Minibinder design against the molybdopterin synthase catalytic subunit

The binder covers a patch of the eukaryotic molybdopterin synthase catalytic subunit where helices meet neighbouring strands and loops. The surface is chemically mixed, with aromatic and aliphatic side chains lying among polar and charged ones. Every structure and binding outcome described here is computed, and none is measured.

Target sequence: MAADGGRDLITLTTDKLFADRVSESVTCPSCGAVSLFIGTTRDNFEGKKVVRLEYEAYAPMAESKLKKICSHIRTKWPSVRHINIQHRLGLVSVTEASVIIGISSPHRSDSLEALKYCIDTLKATVPIWKKEIYESGEPCWKENKECLWADGGKHPKES

Starting design, a minibinder of 93 residues: MRLELTPARRAEIREIFSDQPELRHLLIRISFLEAYLASSGARIKVVRDNGDPEDPSYWAFIFNAELRVVDSAEGDTEEEAVAKGRAVLERLN

Modelled complex:
């Protein structure tokens, strides 16, 4: 008999994210472990003070990639029960969460391993773009405003 | 020879897709803009998503006459994405 209630919850939202709600959504009686990842906004990037981030995504493509991540998780860690992946879009202030992932399993090793895979793969493959918005007050930082806005940092040029 | 996206080309892309900001970063990152501009009037553009080299996919973007993306379709091959995109386009007409 297949395990009941294995749910893949995927949310892209402009609303604030709450870790306690993600944790509760993946709790189940047969699971002795819940793992959580909370990606928060730091106030620095390459020596620049960040005041907030802005996230953009094309939702159909981002959702397709997130669904594929969940499918790979269930293939590699069959004991995983619930997966909840929430990513915020729009403006995210320093210290607020941009992404929260919750994963439950009967024992801790699967939930922790699946969690690491999930966030690493999300950052490597899911088309969610980040623009860093820096503290103003110095004229020289404005010279790269459009470049920084376009790709969340420098666009590397390689020859 | 490798082509680079200049600030002027980035500004042009932003203007063209100014009412669809969620797409402009994707379109800037993929190299099909030059081919798209050269083929203006095309209703479907297919691109390969190389974000996961172990699980690549193809995406057909459907454009209206004002160059706004109005729908998309995903396929496991270029041919599948094109076929799905044509079906979407036929429903829009």
């Amino acid at each position: 008999m297949a395990a009941d209630g294995g749910r893949d919850l995927i949310t892209l939202t402009t609303d604030k994210l709450f870790a306690d709600r993600v944790s509760e959504s993946v709790t189940c009686p047969s699971c002795g472990a819940v793992s959580l990842f909370i990606g928060t906004t730091r106030d620095n990037f390459e020596g620049k003070k960040v005041v907030r981030l802005e996230y953009e995504a094309y939702a159909p493509m981002a959702e397709s990639k997130l669904k594929k991540i969940c499918s790979h998780i269930r293939t590699k860690w069959p004991s995983v029960r619930h997966i909840n992946i929430q990513h915020r879009l729009g403006l995210v202030s320093v210290t607020e969460a941009s992404v929260i992932i919750g994963i439950s399993s009967p024992h801790r090793s699967d939930s922790l391993e699946a969690l690491k895979y999930c966030i690493d793969t999300l950052k490597a493959t899911v088309p969610i773009w980040k623009k860093e918005i820096y503290e103003s007050g110095e004229p020289c930082w404005k010279e790269n405003k459009e470049c920084l806005w376009a790709d969340g940092g420098k666009h590397p040029k390689e020859s | 020879m490798r082509l680079e996206l200049t600030p002027a080309r980035r500004a042009e892309i932003r203007e063209i897709f100014s009412d669809q900001p969620e797409l402009r970063h994707l379109l800037i990152r993929i190299s099909f803009l030059e081919a798209y501009l050269a083929s203006s009037g095309a209703r479907i553009k297919v691109v390969r998503d190389n974000g996961d080299p172990e699980d690549p996919s193809y995406w057909a973007f459907i454009f209206n006459a004002e160059l706004r993306v109005v729908d998309s379709a995903e396929g496991d091959t270029e041919e599948e994405a094109v076929a799905k995109g044509r079906a979407v386009l036929e429903r829009l007409n």

Each trial edits the incumbent, meaning the best design so far, and is compared with it. Edits always refer to binder residues. The starting design is the first incumbent, and it cannot be placed on the target with any confidence.

Trial 1. R14L/S72R/E74Q ranks worse than the incumbent. The edits remove a positive charge from helix 1 and make strand 4 more positive, replacing a small serine with arginine and an acid with its neutral amide. Neither design has a dependable position on the target, so contacts cannot explain the result, and no single edit can be blamed.

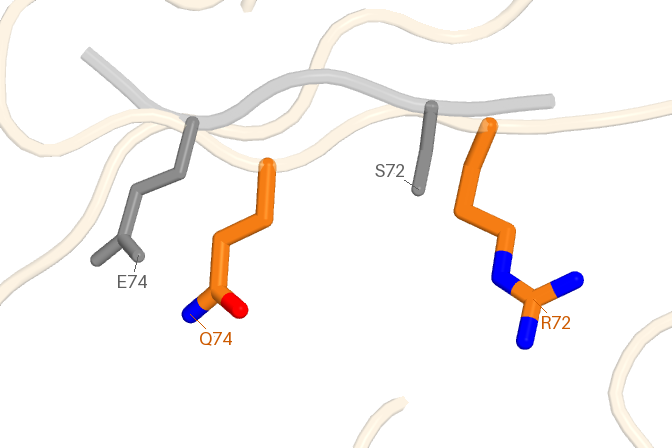
The S72R and E74Q edits, with old side chains in gray and new ones in orange; target residues, blue in close-ups, are too distant to appear here. These views use one predicted model apiece and draw its polar contacts as dashes; only those that persist from model to model count as bonds in the text.

Trial 2. S72K underperforms in silico. A long, positively charged side chain again replaces the small hydroxyl on strand 4, this time with no accompanying edit. The loss therefore belongs to this position, although with both placements uncertain it is unclear whether size or charge is responsible.

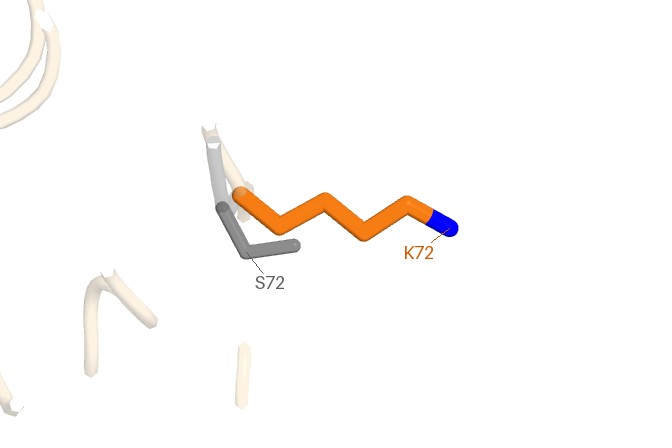
The S72K edit, with no target residue near enough to draw.

Trial 3. A11E leaves computed binding about where it was. The edit puts a carboxylate on helix 1 in place of a methyl group, and the binder still has no well-defined position on the target. Nothing suggests that the new charge finds a partner, and the starting design remains the incumbent.

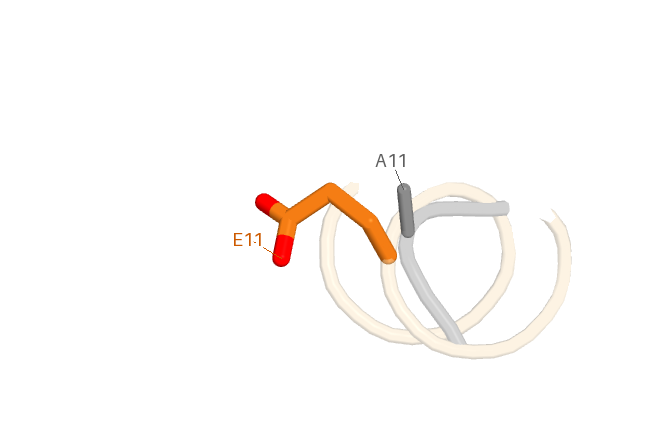
The A11E edit, with no target residue within drawing distance.

Trial 4. With W59K, computed binding goes down. Strand 3 gives up a broad aromatic ring for a flexible chain with a charged tip. Tryptophan offers far more flat, nonpolar surface for packing, which may be what is missed, but neither model is reliable enough to identify a lost contact.

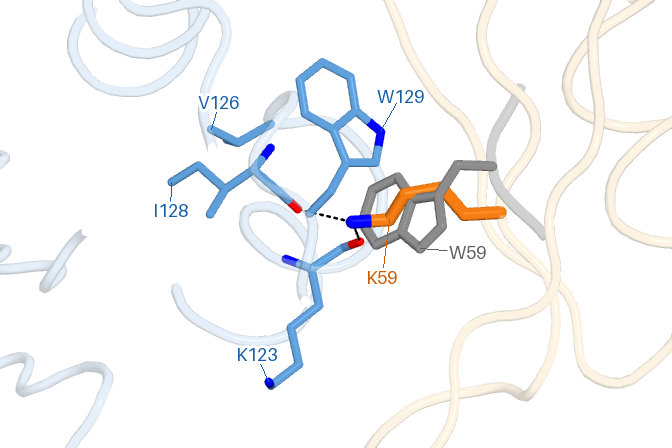
The W59K edit, shown with target residues K123, V126, I128 and W129.

Trial 5. D52Q/F61L/E74Y ranks worse. A loop aspartate becomes neutral, a phenylalanine on strand 3 becomes a smaller aliphatic residue, and the glutamate on strand 4 becomes aromatic. The binder thus loses negative charge and rearranges its aromatic surface at once. These effects cannot be separated, and the placement remains unresolved.

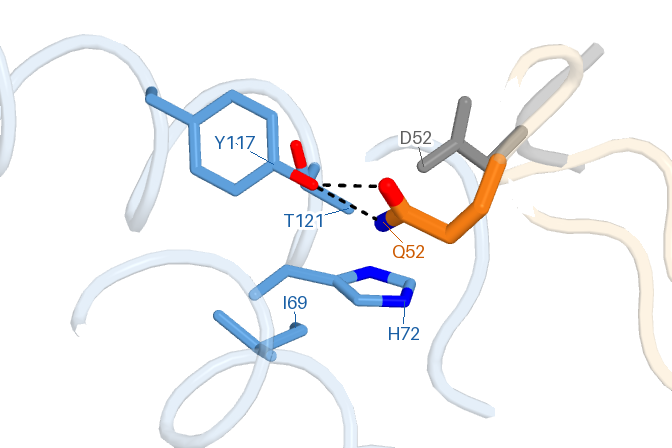
The D52Q edit, shown with target residues I69, H72, Y117 and T121.

Trial 6. W59S underperforms the incumbent in silico. Serine is small and neutral where lysine is long and charged, yet both do worse at this strand 3 position. The common factor appears to be removal of the tryptophan ring, an inference made without trustworthy contacts on either side of the edit.

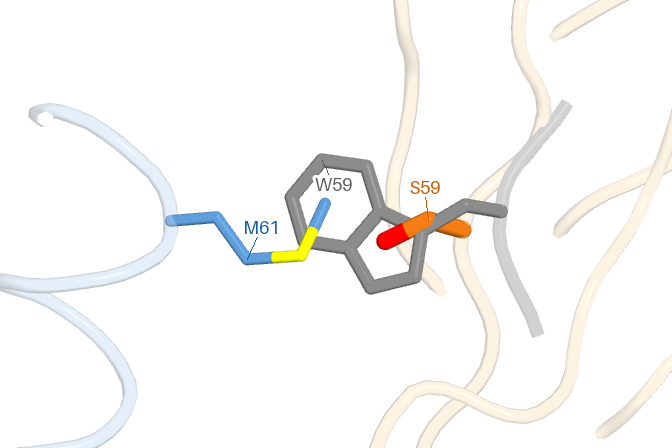
The W59S edit, shown with target residue M61.

Trial 7. With E74H, computed binding drops. The strand 4 glutamate, previously changed only alongside other residues, is here replaced alone by a shorter, mostly neutral ring. The result suggests that the acid is useful, although the models are too uncertain to show what it pairs with.

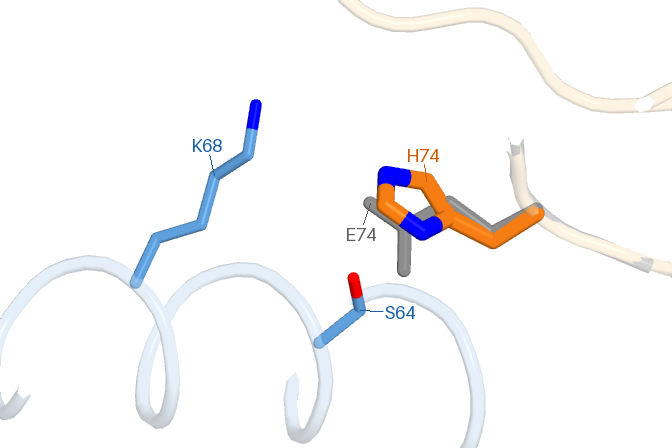
The E74H edit, shown with target residues S64 and K68.

Trial 8. S18L ranks far better and becomes the incumbent. A small polar residue on helix 1 gives way to a hydrophobic one, and the binder now takes a well-defined position on the target. L18 itself makes no consistent contact with the target, so direct packing does not explain the gain. Leucine favors helices more than serine does and can pack against neighbouring parts of its own chain, so it may steady the fold that presents the binding face. The edit is carried forward.

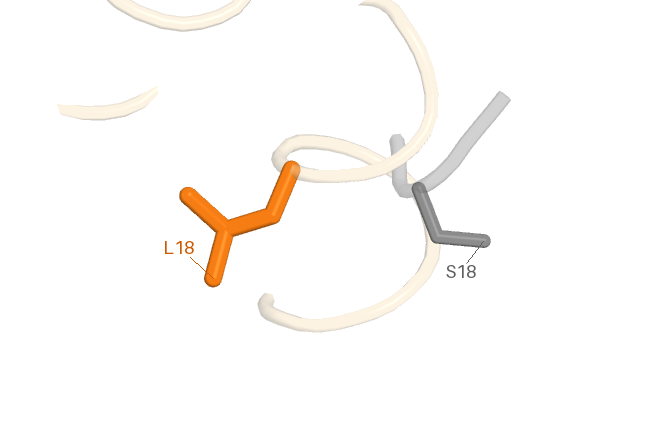
The S18L edit, with no target residue close enough to be included.

Trial 9. With E74K, computed binding falls sharply. In the incumbent, E74 on strand 4 forms a hydrogen bond with target S64 and a salt bridge with target K68, which lie a turn apart on a helix. The variant can no longer be placed reliably. Lysine cannot replace the carboxylate as a hydrogen-bond acceptor, and it would bring a positive charge toward target K68. Loss of the acid is the likeliest general explanation, since it also fits the poorer designs carrying histidine, glutamine or tyrosine here.

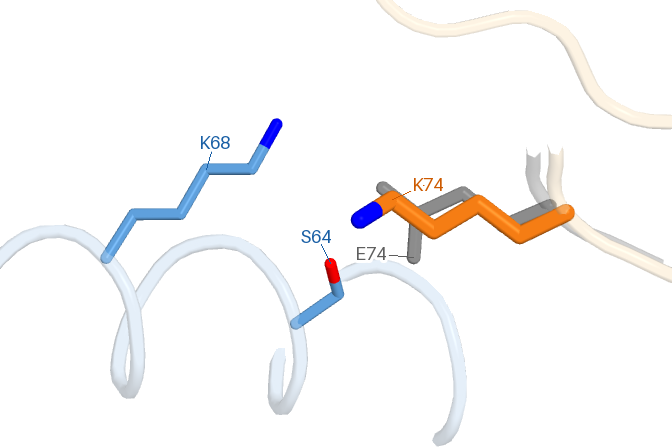
The E74K edit, shown with target residues S64 and K68.

Trial 10. L23I/R48P/S72F ranks far worse. Before the edits, L23 on helix 2 rests against target Y58, while S72 on strand 4 both touches that tyrosine and hydrogen-bonds to it. Binder R48, on strand 2, has no lasting contact with the target. Afterwards the binder's position is uncertain. Each edit has a plausible cost: isoleucine branches closer to the backbone than leucine, proline disrupts the hydrogen bonding of a strand, and phenylalanine replaces a hydroxyl with a bulky ring. The trial cannot distinguish among them, though a preference for a small residue at position 72 would agree with the arginine and lysine variants.

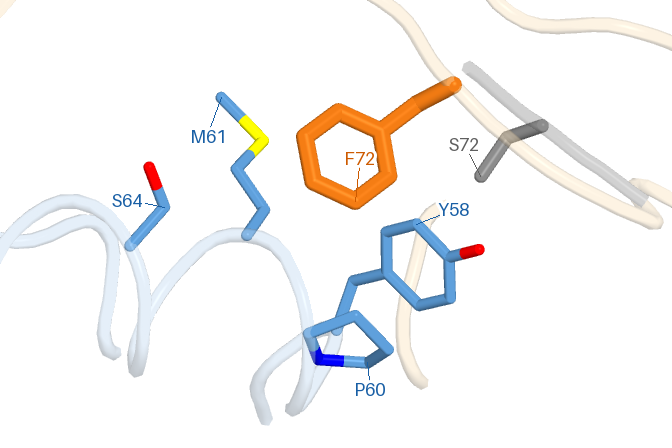
The S72F edit, shown with target residues Y58, P60, M61 and S64.

Trial 11. S31D/L37R/V88L outperforms the incumbent in silico by a wide margin. Positions 31 and 37 lie on strand 1 and position 88 on helix 3, and none keeps a regular contact with the target before or after. The binder shifts, however, and other residues engage: D52 in a loop settles against target T125, and S57 on strand 3 gains a hydrogen bond to target K65. Binder R29 also comes near K65, a pairing of like charges that the design apparently tolerates. The edits probably act indirectly, through the binder's own packing or surface charge, and none can be credited alone. All three join S18L in the new incumbent.

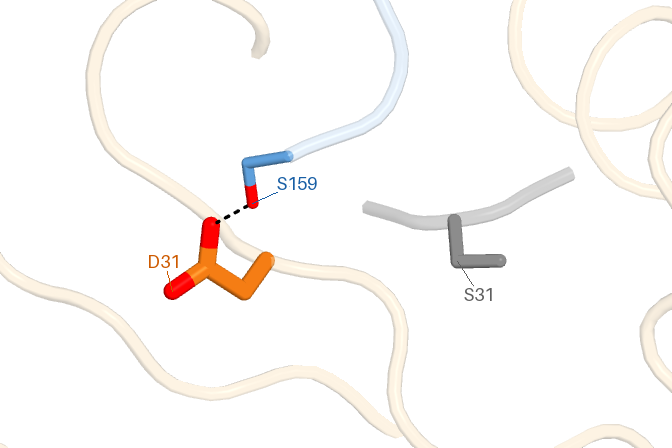
The S31D edit, shown with target residue S159.

Trial 12. I28G ranks about level with the incumbent. I28 on helix 2 lies against target W129, whereas glycine loses that contact and only grazes target W149. Removing a whole hydrophobic side chain might be expected to cost more. Binder H25, L26 and R29 also meet W129 in the incumbent, so the isoleucine may be redundant there. The edit is not kept.

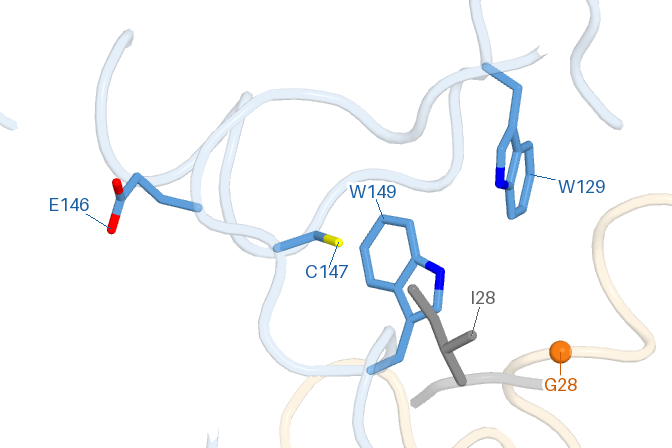
The I28G edit, shown with target residues W129, E146, C147 and W149.

Trial 13. With W59L, computed binding goes down. The tryptophan on strand 3 spreads across target P60, M61 and S64, while leucine reaches only M61. The binder shifts and its E74 gains a salt bridge with target K65, but this does not make up the difference. Since lysine, serine and now leucine all do worse, hydrophobic character alone seems insufficient. This stretch of target helix appears to suit the breadth of the indole ring.

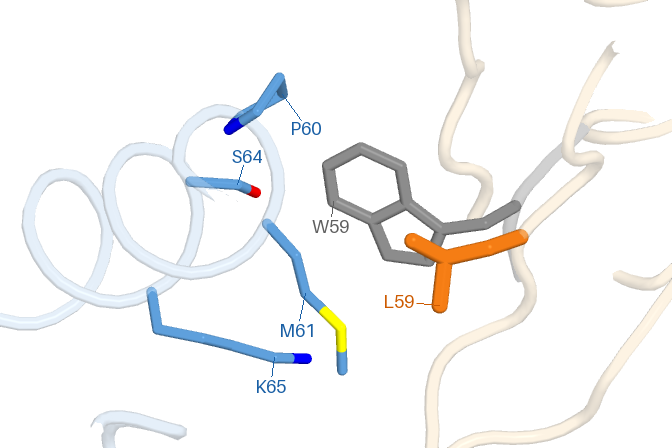
The W59L edit, shown with target residues P60, M61, S64 and K65.

Trial 14. E22I makes no appreciable difference to computed binding. In the loop just before helix 2, E22 forms a backbone-to-backbone hydrogen bond with target Y58 and also leans against that residue. Isoleucine preserves both interactions. A main-chain hydrogen bond needs no particular side chain, which probably explains why an acid can be exchanged for a branched hydrocarbon. The incumbent is unchanged.

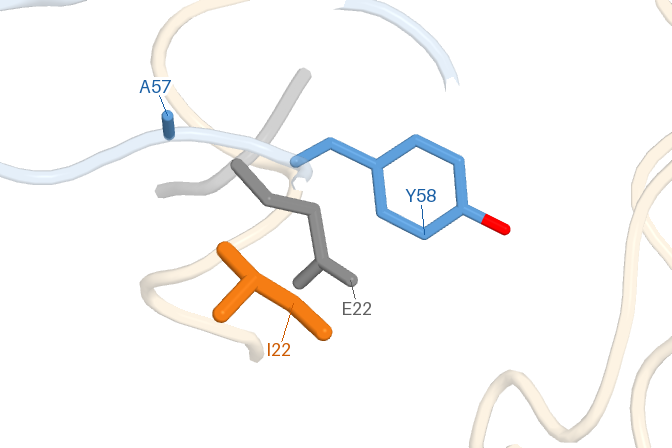
The E22I edit, shown with target residues A57 and Y58.

Trial 15. F61Y ranks far worse. F61 on strand 3 sits against target Y58 and M61, and tyrosine keeps the contact with Y58 but loses the one with M61. Elsewhere, binder L26 picks up a contact with target P127, which does not rescue the design. The only chemical addition is a hydroxyl at the tip of the ring. A likely reading is that this nonpolar site has neither the room nor a hydrogen-bond partner for it, so the ring cannot seat against the methionine.

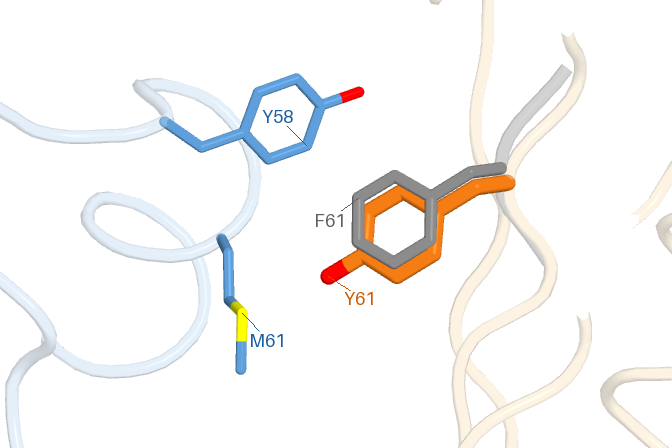
The F61Y edit, shown with target residues Y58 and M61.

Trial 16. E22A performs much like the incumbent in silico. Even with only a methyl group, this loop residue keeps its main-chain hydrogen bond and its packing with target Y58. Glutamate, isoleucine and alanine differ widely in size and charge, which strengthens the inference that backbone placement is what counts here. The incumbent retains E22.

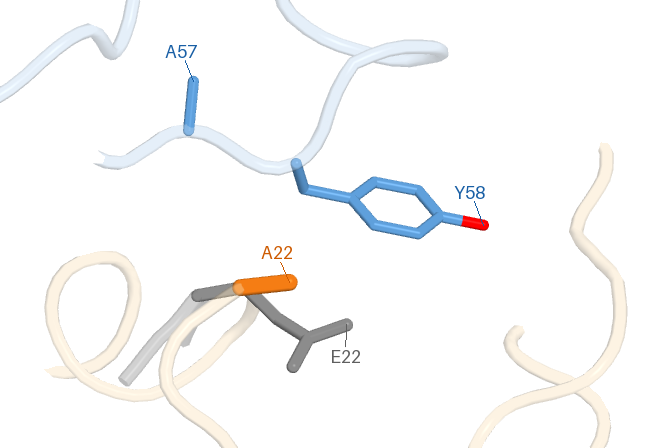
The E22A edit, shown with target residues A57 and Y58.

Trial 17. With R29L/V69M/D71I, computed binding drops steeply. In the incumbent, R29 on helix 2 hydrogen-bonds to the backbone of target T125 and lies along target P127 and W129. Binder V69, in a loop, presses against target Y58, which D71 on strand 4 only brushes. The variant has no dependable placement. Leucine removes the positive charge near target K65, but it also lacks arginine's reach and hydrogen-bond donors. The other edits could crowd the tyrosine or disturb the adjoining binder loop, so the loss cannot be assigned to R29L alone.

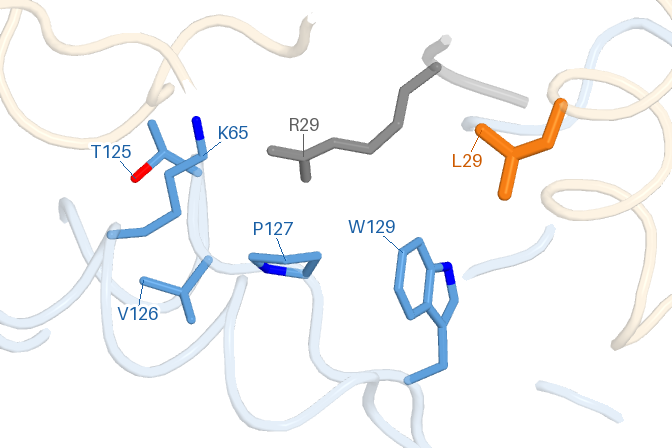
The R29L edit, shown with target residues K65, T125, V126, P127 and W129.

Trial 18. V69Y underperforms heavily in silico. The new tyrosine still contacts target Y58, as valine does, but the binder moves and loses interactions elsewhere. Binder E22 no longer makes its backbone hydrogen bond with Y58, S72 stops packing against that same residue, and I28 parts from target W129. The larger ring probably acts as a wedge, keeping its own contact while displacing the rest of the binding face. The edit is discarded.

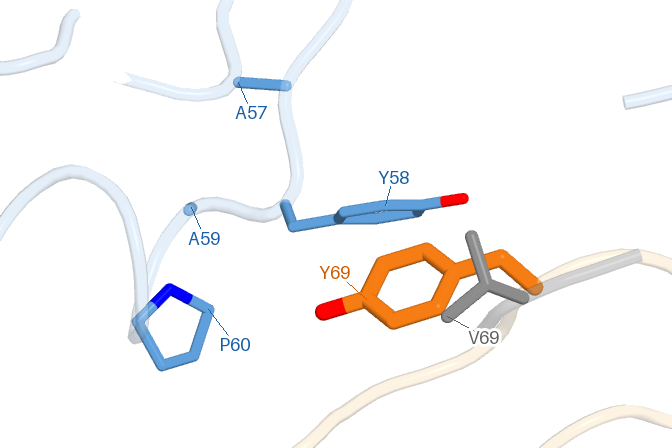
The V69Y edit, shown with target residues A57, Y58, A59 and P60.

The best design overall is the one from trial 11, which carries S18L/S31D/L37R/V88L. It ranks far better than the starting design, and its interface is predicted with confidence. None of the retained edits makes a steady contact with the target, so they appear to help by positioning side chains that the starting design already has.

Final sequence: MRLELTPARRAEIREIFLDQPELRHLLIRIDFLEAYRASSGARIKVVRDNGDPEDPSYWAFIFNAELRVVDSAEGDTEEEAVAKGRALLERLN

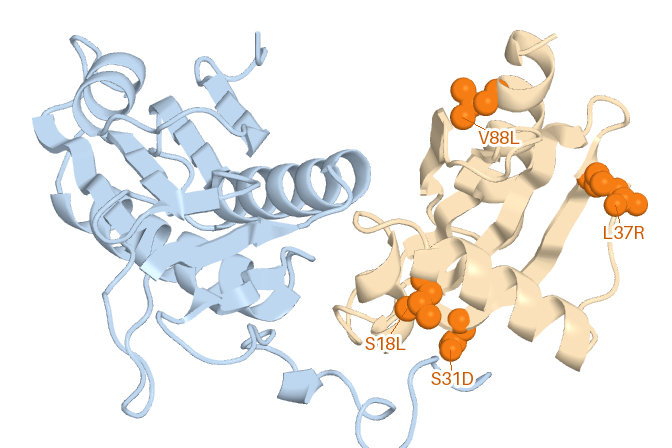
The whole final complex, with the target in pale blue, the binder in pale orange and the side chains that differ from the starting design as orange spheres.

Against this target, the predictions favor a binder that fits closely around target Y58 and M61. On strand 3 they favor phenylalanine at binder position 61, touching both residues, and tryptophan at position 59, spanning target P60, M61 and S64. Binder L23, a compact V69 and a small, hydrogen-bonding S72 complete the surroundings of Y58. Position 22 contributes a backbone hydrogen bond and accepts each side chain tried.

Around that centre, the predictions favor acids and hydrogen-bonding groups facing the target's lysines. The best supported is binder E74, which pairs with target S64 and K68. Binder D55 also meets K68, and D49 and S57 meet target K65, although these contacts are untested by any edit. On helix 2, binder R24 and H25 engage target E56, while H25, L26 and R29 cover target W129. Arginine at position 29 also reaches the backbone of target T125, whereas the side chain at position 28 appears dispensable.

The predictions disfavor removing or reversing the charge at binder position 74, shrinking the ring at 59, adding a hydroxyl at 61, and placing a large side chain at 69 or 72. They favor keeping these contact residues intact and seeking gains at supporting positions outside the interface.